Side-chain swaps in a minibinder against a Runella protein

The target is an N-acetylmuramidase domain-containing protein from Runella, possibly just one domain of it.

Target sequence: MALTAIDWANAAARLKCTVSIIRAVAQKESSGKGFYVTGALKQRFEPHIFKRRTGQTASSYVVAYALNPVEAMNSTSWGMFQIMGFNFKAAGYSSVEAMLADYRKGEKQQLNSFVTLILDWGLDDELRNKKYAAFAARYNGPKYSINNYDVDLEKFDKQFAANPLPETADEKKK

The binder has 69 residues and starts as: MRITPEENYIILILEVKQAAASAIEGARREARRTGDIPGGRRRIALIRTAADIAVEGITRQLEAYRRAQ

Predicted starting complex, target first:
Amino acid sequence: MALTAIDWANAAARLKCTVSIIRAVAQKESSGKGFYVTGALKQRFEPHIFKRRTGQTASSYVVAYALNPVEAMNSTSWGMFQIMGFNFKAAGYSSVEAMLADYRKGEKQQLNSFVTLILDWGLDDELRNKKYAAFAARYNGPKYSINNYDVDLEKFDKQFAANPLPETADEKKK
Amino acid sequence: MRITPEENYIILILEVKQAAASAIEGARREARRTGDIPGGRRRIALIRTAADIAVEGITRQLEAYRRAQ
């Protein structure tokens, strides 16, 4: 289920930030899509995390899954905002399985999870005040500049601010 | 939105298949970059075996769920 302008506005209201910066994070993390065209959740497996958590080597998600499904899920970033599975509690879930089951319902659930996690981590100030580098350091990690995370976040934020989602009277539910 | 337990298993299989396809493409790219074609073929074979095992495991879970209904 695709996000509506109202869904984005509700998330921005909860974080007391602009819609544009939330869209910018989604654009940087997943190109703004929580699913592949196949319907599978977008995913990025982290072999180093899997090795640290299990002692086992797996170079891909599918190999990790064959060894330990729960830890493969824990060691992978998921969906529109690429939240690591092991952060399921901060994201508002009791387990990684519960997180992914809810994510499979649609992008609205993924957006709600992002809002929950941002509030839990206290990153709402950085989004509200457009502290791109500070946000990138905490959300993406200390090596955020290697991938131009803060620079790209600012670029996308400005692009989306200049081109906001169209307001539609027809976005109401039937 | 509604997602039944059956639909969760089906999407989980799609996630495994997507990951396998991505890993195979990565193995092909690495083999081309390094010239290690036999190593690339070996890695692809391992990925396919892992995918088969995972899909089989999830399919058994789905079938068990269906029988319990």
């Amino acid at each position: 289920m695709a996000l509506t302008a109202i869904d984005w506005a509700n998330a921005a209201a909860r974080l007391k930030c602009t819609v544009s910066i939330i869209r910018a994070v989604a654009q940087k993390e997943s190109s703004g899509k929580g699913f592949y065209v196949t319907g599978a959740l977008k995913q990025r497996f982290e072999p180093h995390i899997f090795k640290r958590r299990t002692g086992q080597t797996a170079s891909s998600y599918v190999v990790a899954y064959a060894l330990n499904p729960v830890e493969a899920m824990n060691s992978t970033s998921w969906g529109m905002f690429q939240i690591m599975g092991f952060n399921f509690k901060a994201a508002g879930y009791s387990s990684v399985e519960a997180m992914l089951a809810d994510y499979r319902k649609g992008e609205k659930q993924q957006l709600n999870s992002f809002v929950t996690l941002i509030l839990d981590w206290g990153l709402d100030d950085e989004l509200r005040n457009k502290k791109y580098a500070a946000f990138a350091a905490r959300y993406n990690g200390p090596k955020y500049s290697i991938n131009n995370y803060d620079v790209d976040l600012e670029k996308f934020d400005k692009q989306f601010a200049a081109n906001p989602l169209p307001e539609t009277a027809d976005e109401k539910k039937k | 939105m509604r997602i039944t337990p059956e639909e969760n298993y089906i999407i989980l299989i799609l996630e495994v298949k997507q990951a396998a396809a991505s890993a195979i493409e990565g193995a092909r790219r690495e083999a081309r970059r390094t010239g290690d074609i036999p190593g690339g073929r070996r890695r692809i074979a391992l990925i396919r075996t892992a995918a088969d095992i995972a899909v089989e495991g999830i399919t058994r879970q789905l079938e068990a769920y269906r029988r319990a209904q």

The target's site includes a largely hydrophobic helical patch (Y61, V62, V63, Y65, A66), preceded by the loop residue S60. It also takes in loop residues T38, A40 and L41, strand residue Q43, and a helical stretch bearing A101 and the positively charged R104 and K105. Two binder helices face this surface.

Every structure and binding outcome here comes from computation, not experiment. Each variant is compared with its parent, the best design so far. Swaps are always in the binder, and target residues are identified as such.

Would the N8Q+E15L variant be expected to bind less well than the starting design?

Result: Yes, far less well in the prediction. On the parent's first helix, N8 rests against target A101, while E15 forms a salt bridge with target R104 and a backbone hydrogen bond with target Q43. The variant cannot be placed reliably on the target. Leucine cannot keep the salt bridge, a plausible cause, but the two swaps are not separated. Both are dropped.

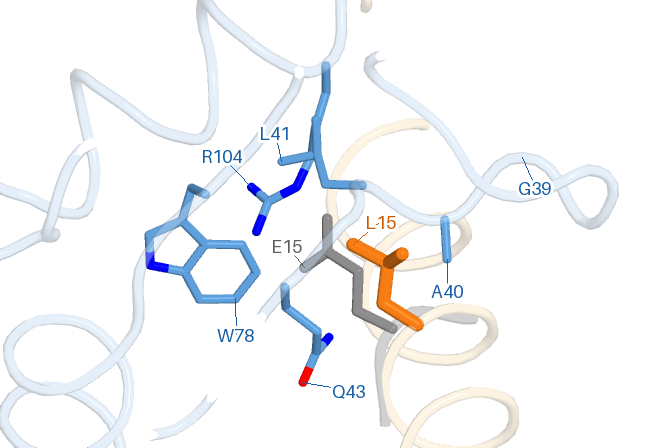
E15L laid onto the parent's pose near target A40, L41, Q43 and R104, with the old side chain gray, the new one orange and target residues blue. Only one of the repeated predictions is pictured each time, with dashes for its possible hydrogen bonds; the text counts only contacts that most of the models share.

Does predicted binding survive A23E intact?

Result: Yes, and it improves. A23, on the first helix, only grazes target S60. Glutamate hydrogen-bonds to that serine and to the backbone of target Y61 and V62. Backbone NH groups exposed at the start of a helix suit a carboxylate, which probably explains the gain despite some lost packing elsewhere. A23E is carried forward.

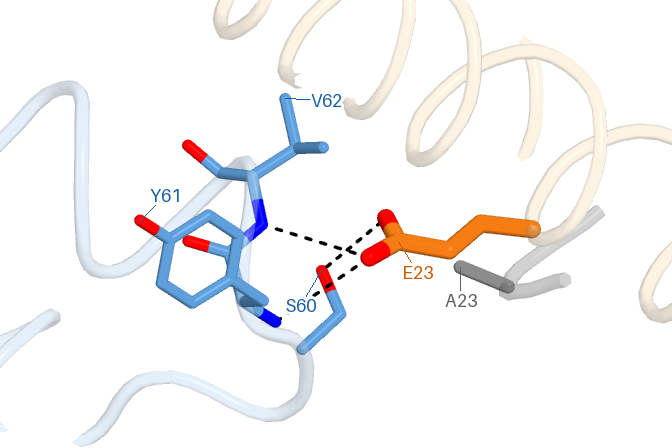
A23E beside target S60, Y61 and V62.

Does E23L make the modelled binding better?

Result: No, it is predicted to be far worse. No dependable binding arrangement emerges. Leucine offers similar bulk but none of glutamate's hydrogen bonds to target S60 and the adjacent backbone, suggesting that polar chemistry matters here more than filling space. The parent keeps E23.

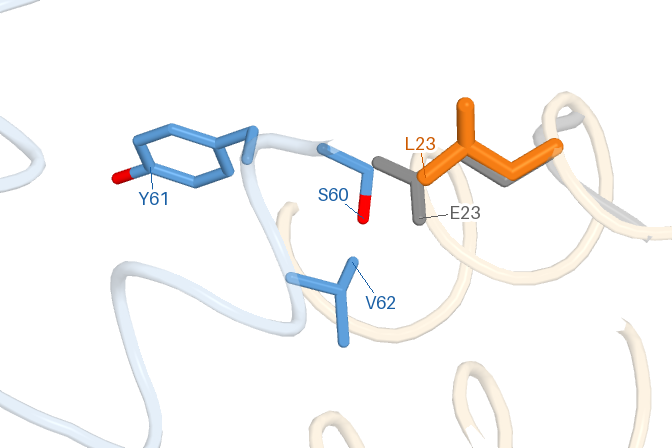
E23L laid onto the parent's pose, with target S60, Y61 and V62.

How does A20S look for binding?

Result: Poor; predicted binding deteriorates. A20, on the first helix, lies against target V62, whereas serine hardly reaches it, and the binder's V16 also loses contact with target Y65. A hydroxyl probably suits this hydrophobic spot less well than a plain methyl group. Contacts gained elsewhere do not rescue the variant, and A20 stays.

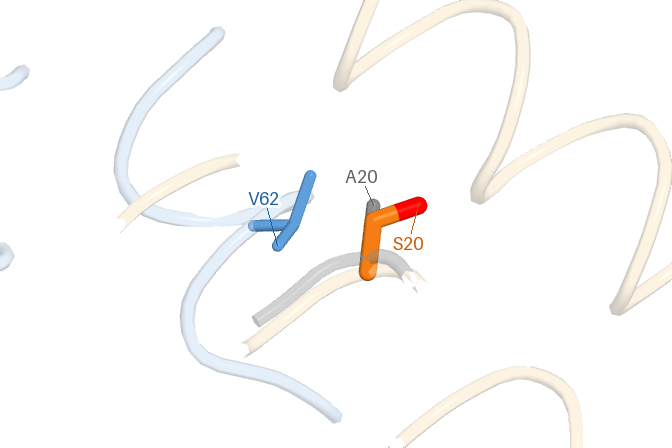
A20S next to target V62.

Is the E15K+A54Y variant a stronger binder in the model?

Result: No, it is predicted to be much weaker. Its position on the target becomes uncertain. Lysine puts a positive charge where E15 pairs with target R104, and tyrosine puts a large ring where A54, on the second helix, meets target Y65. Repulsion, crowding or both could be responsible. The parent stands.

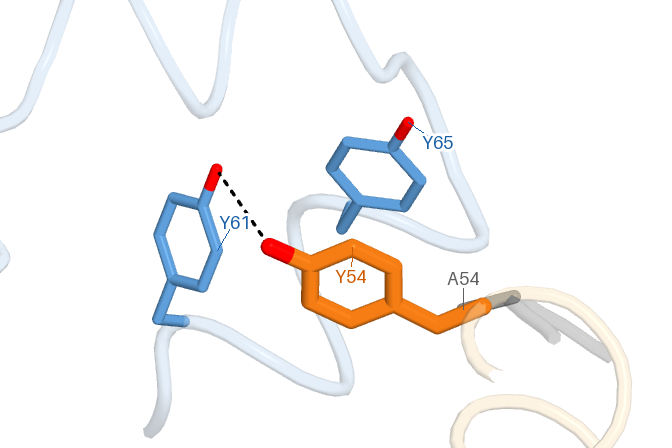
A54Y with target Y61 and Y65.

Would the A50I variant bind the target less well than the parent?

Result: Yes, computed binding falls sharply. A50, on the second helix, nestles against target V62 and V63, and with isoleucine there is no reliable fit. Although those neighbours are hydrophobic, the space seems too tight for a larger, branched side chain. A50 is retained.

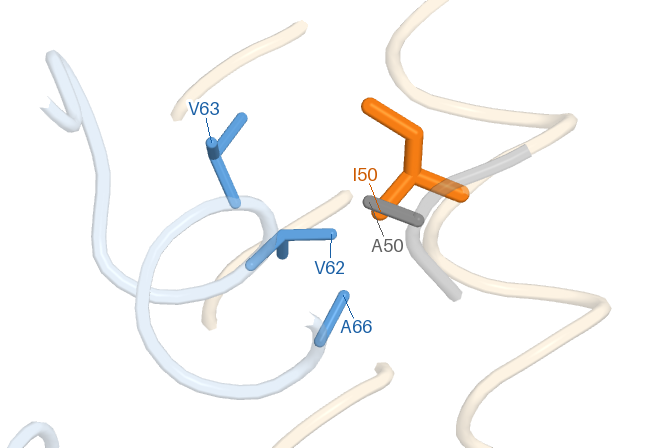
A50I among target V62, V63 and A66.

Does binding survive A50L+A54F intact?

Result: No, it is predicted to weaken greatly. The parent's two alanines sit against target V62, V63 and Y65, and enlarging both leaves no convincing complex. Their small size may let the second helix lie close to the target, though this variant cannot apportion the loss. Neither swap is kept.

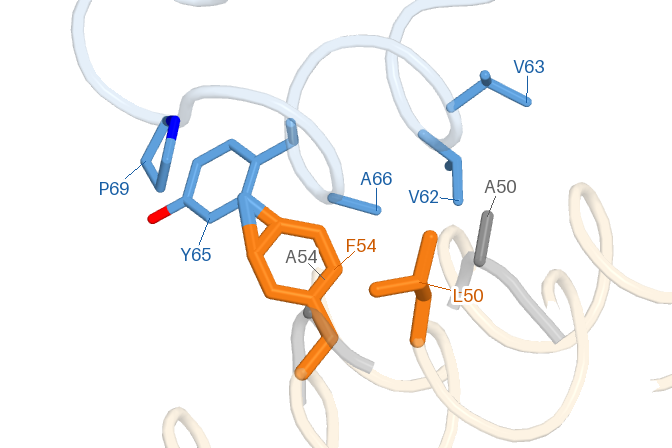
A50L+A54F with target V62, V63, Y65, A66 and P69.

Does R2N+Q18I make the binder bind the target better?

Result: Yes, predicted binding rises by a large margin. On the first helix, Q18 hydrogen-bonds to target T38. Isoleucine gives up that bond but presses against both target T38 and A40, whose methyl groups suit a nonpolar partner. In the opening loop, R2 has no lasting contact and N2 only brushes target K105, though removing a positive charge near that lysine could help. The binder's N8 also gains a hydrogen bond to target R104. The swaps share the credit, and both enter the parent.

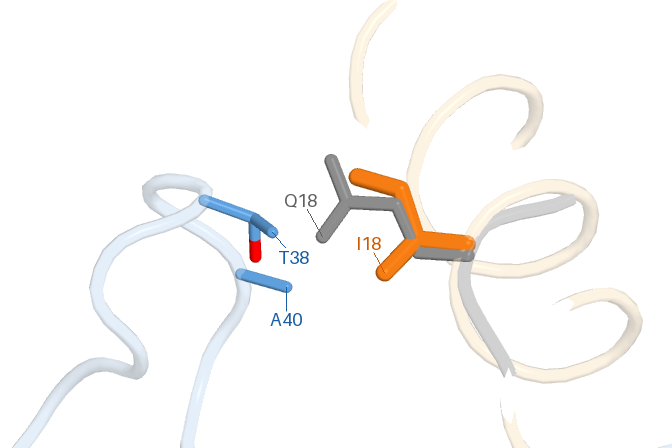
Q18I beside target T38 and A40.

How does M1N+A54Y look for binding?

Result: Very poor; modelled binding drops steeply. The binder's M1 only skims target K105, while A54 sits against target Y65, and the variant has no trustworthy placement. Crowding at position 54 is the likelier explanation, since every variant with a ring there fares similarly, but each carries a second swap. The parent is unchanged.

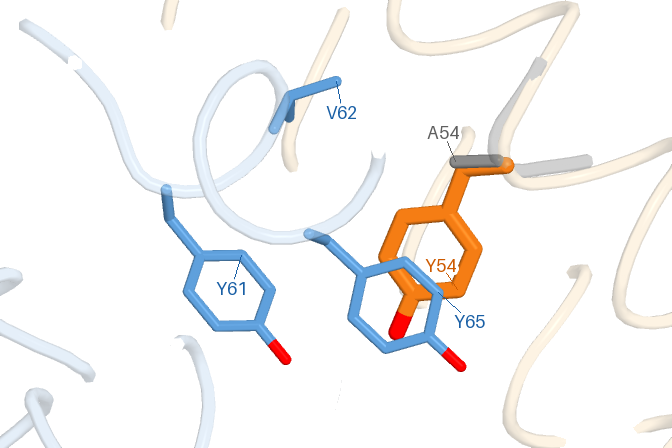
A54Y near target Y61, V62 and Y65.

Is the V16M variant a stronger binder?

Result: Yes, it is predicted to be stronger. V16, on the first helix, scarcely reaches target V62, whereas methionine settles against both target V62 and Y65. Its longer, flexible side chain appears to span a gap to the hydrophobic patch. The binder's E15 also gains a hydrogen bond to the backbone of target L41. V16M is carried forward.

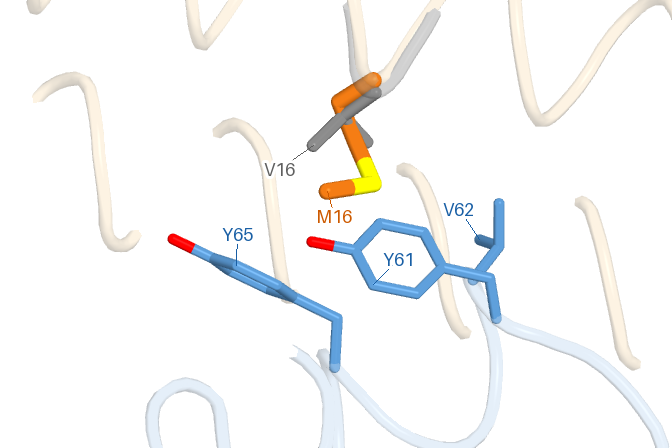
V16M with target Y61, V62 and Y65.

Would the L12M+E56R variant bind less well than the parent?

Result: No, it is expected to bind better. Position 12, on the first helix, makes only glancing contact with target Y65 and R104 as either leucine or methionine. Position 56, on the second, has no consistent target contact before or after. The contacts do not explain the gain. Both swaps join the parent.

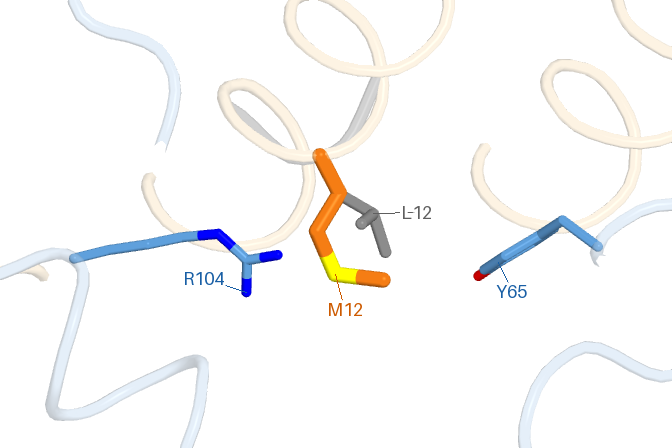
L12M near target Y65 and R104.

Does binding survive M1V+Q61H intact?

Result: Yes, predicted binding is about the same. Valine at the binder's first position grazes target K105 much as methionine does, and histidine on the second helix loses only Q61's faint contact with target Y65. Both positions appear peripheral, and the parent is kept.

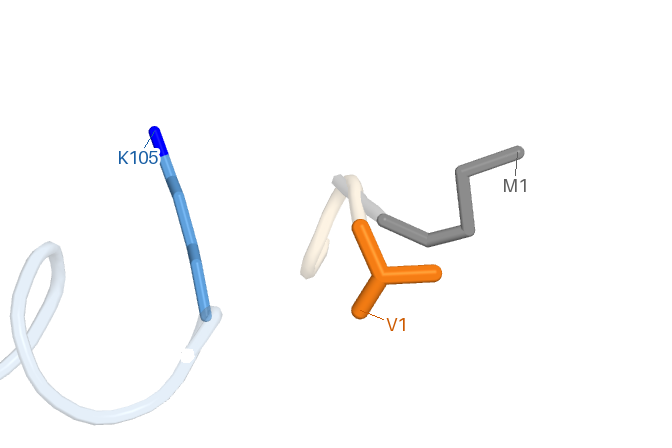
M1V beside target K105.

Does L46Y+A50E improve binding to the target?

Result: No, computed binding is worse. On the second helix, tyrosine preserves L46's contact with target V63. Glutamate at position 50 keeps target V63 but trades target V62 for A66. Placing a charge against this nonpolar patch is probably costly, although the tyrosine may contribute. Both swaps are set aside.

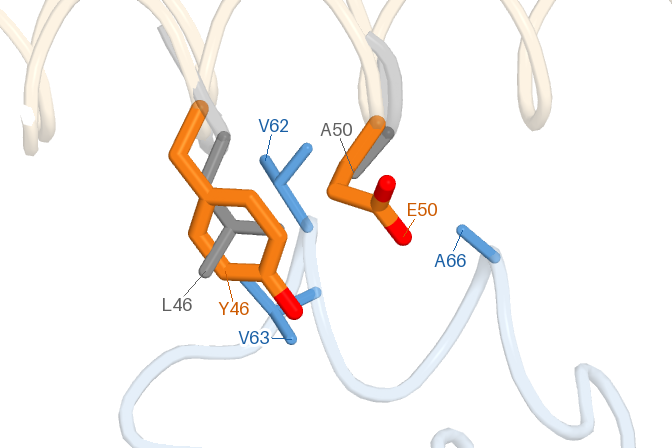
L46Y+A50E with target V62, V63 and A66.

How does N8D+A50Q look for binding?

Result: Very poor; the prediction is far worse. Aspartate turns N8's hydrogen bond with target R104 into a salt bridge, and glutamine reaches target A66 as well as V62 and V63. These seemingly useful contacts do not account for the loss. A poor fit for anything larger than alanine at position 50 would agree with the other variants there, but N8D is not tested alone. The parent stands.

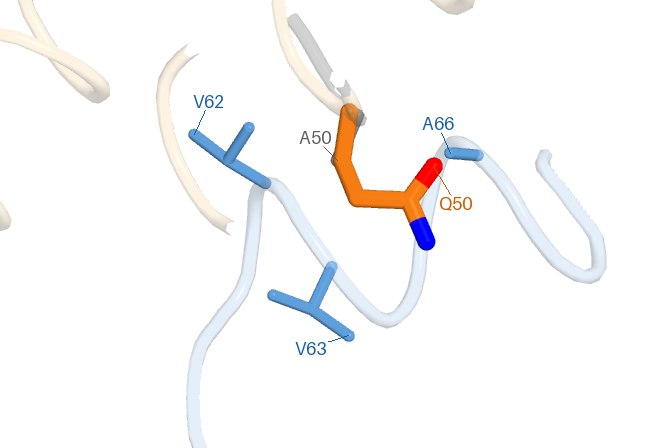
A50Q among target V62, V63 and A66.

Is the A19Q+D52V variant a stronger binder?

Result: No, it is predicted to bind about as well. Glutamine on the first helix lies against target Q43, Y61 and V62, where A19 makes little contact. Position 52, on the second helix, has no steady partner either way. The cost of partly burying a polar amide may offset the added packing. Neither swap is adopted.

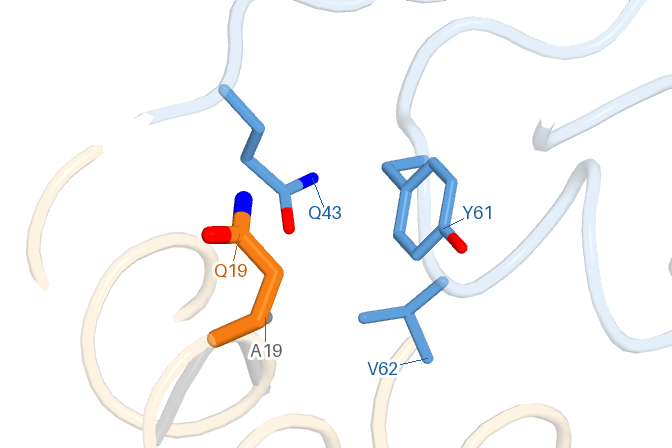
A19Q with target Q43, Y61 and V62.

Would the A51V variant bind less well than the parent?

Result: No, modelled binding is about equal. Valine on the second helix makes fuller contact with target V62 than alanine does, and the binder's M16 and A20 pick up contacts with target Y61 and V62, respectively. The extra packing brings no clear benefit, so A51 stays.

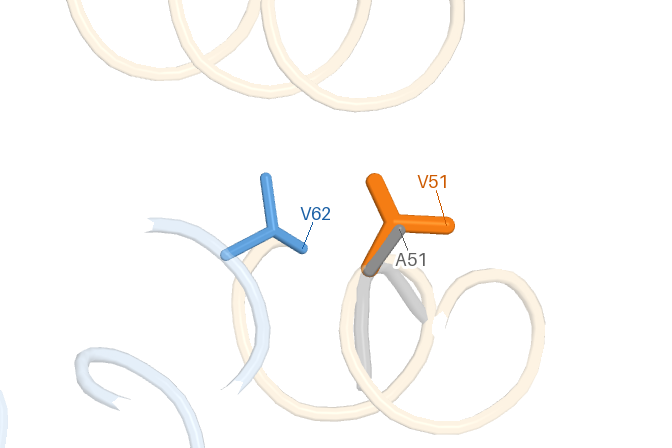
A51V next to target V62.

The best design overall carries R2N+L12M+V16M+Q18I+A23E+E56R. It is predicted to bind far better than the starting design, and its interface is modelled with confidence.

Final sequence: MNITPEENYIIMILEMKIAAASEIEGARREARRTGDIPGGRRRIALIRTAADIAVRGITRQLEAYRRAQ

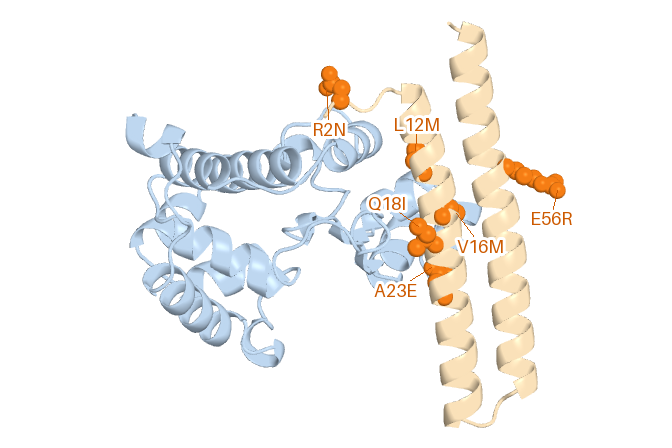
The final complex, with the target pale blue, the binder pale orange and side chains that differ from the start as orange spheres.

What does this target want from a binder? Along the first helix, the predictions favor two glutamates with nonpolar side chains between them. E23 hydrogen-bonds to target S60 and the neighbouring backbone, outperforming alanine and leucine, while E15 pairs with target R104. M16 supplies the reach to meet target V62 and Y65, and I18 covers target T38 and A40. The evidence at positions 16 and 23 comes from single swaps, while that at 15 and 18 comes from pairs. The binder's I3, N8 and I11 add contacts around target R104.

Along the second helix, the predictions favor alanine at position 50 and probably at 54, with L46, I53 and I58 meeting the target's hydrophobic patch around them. They argue against enlarging either alanine, putting serine at position 20, or giving up the carboxylate at 23 and probably 15. They also show that added contact does not by itself improve a design.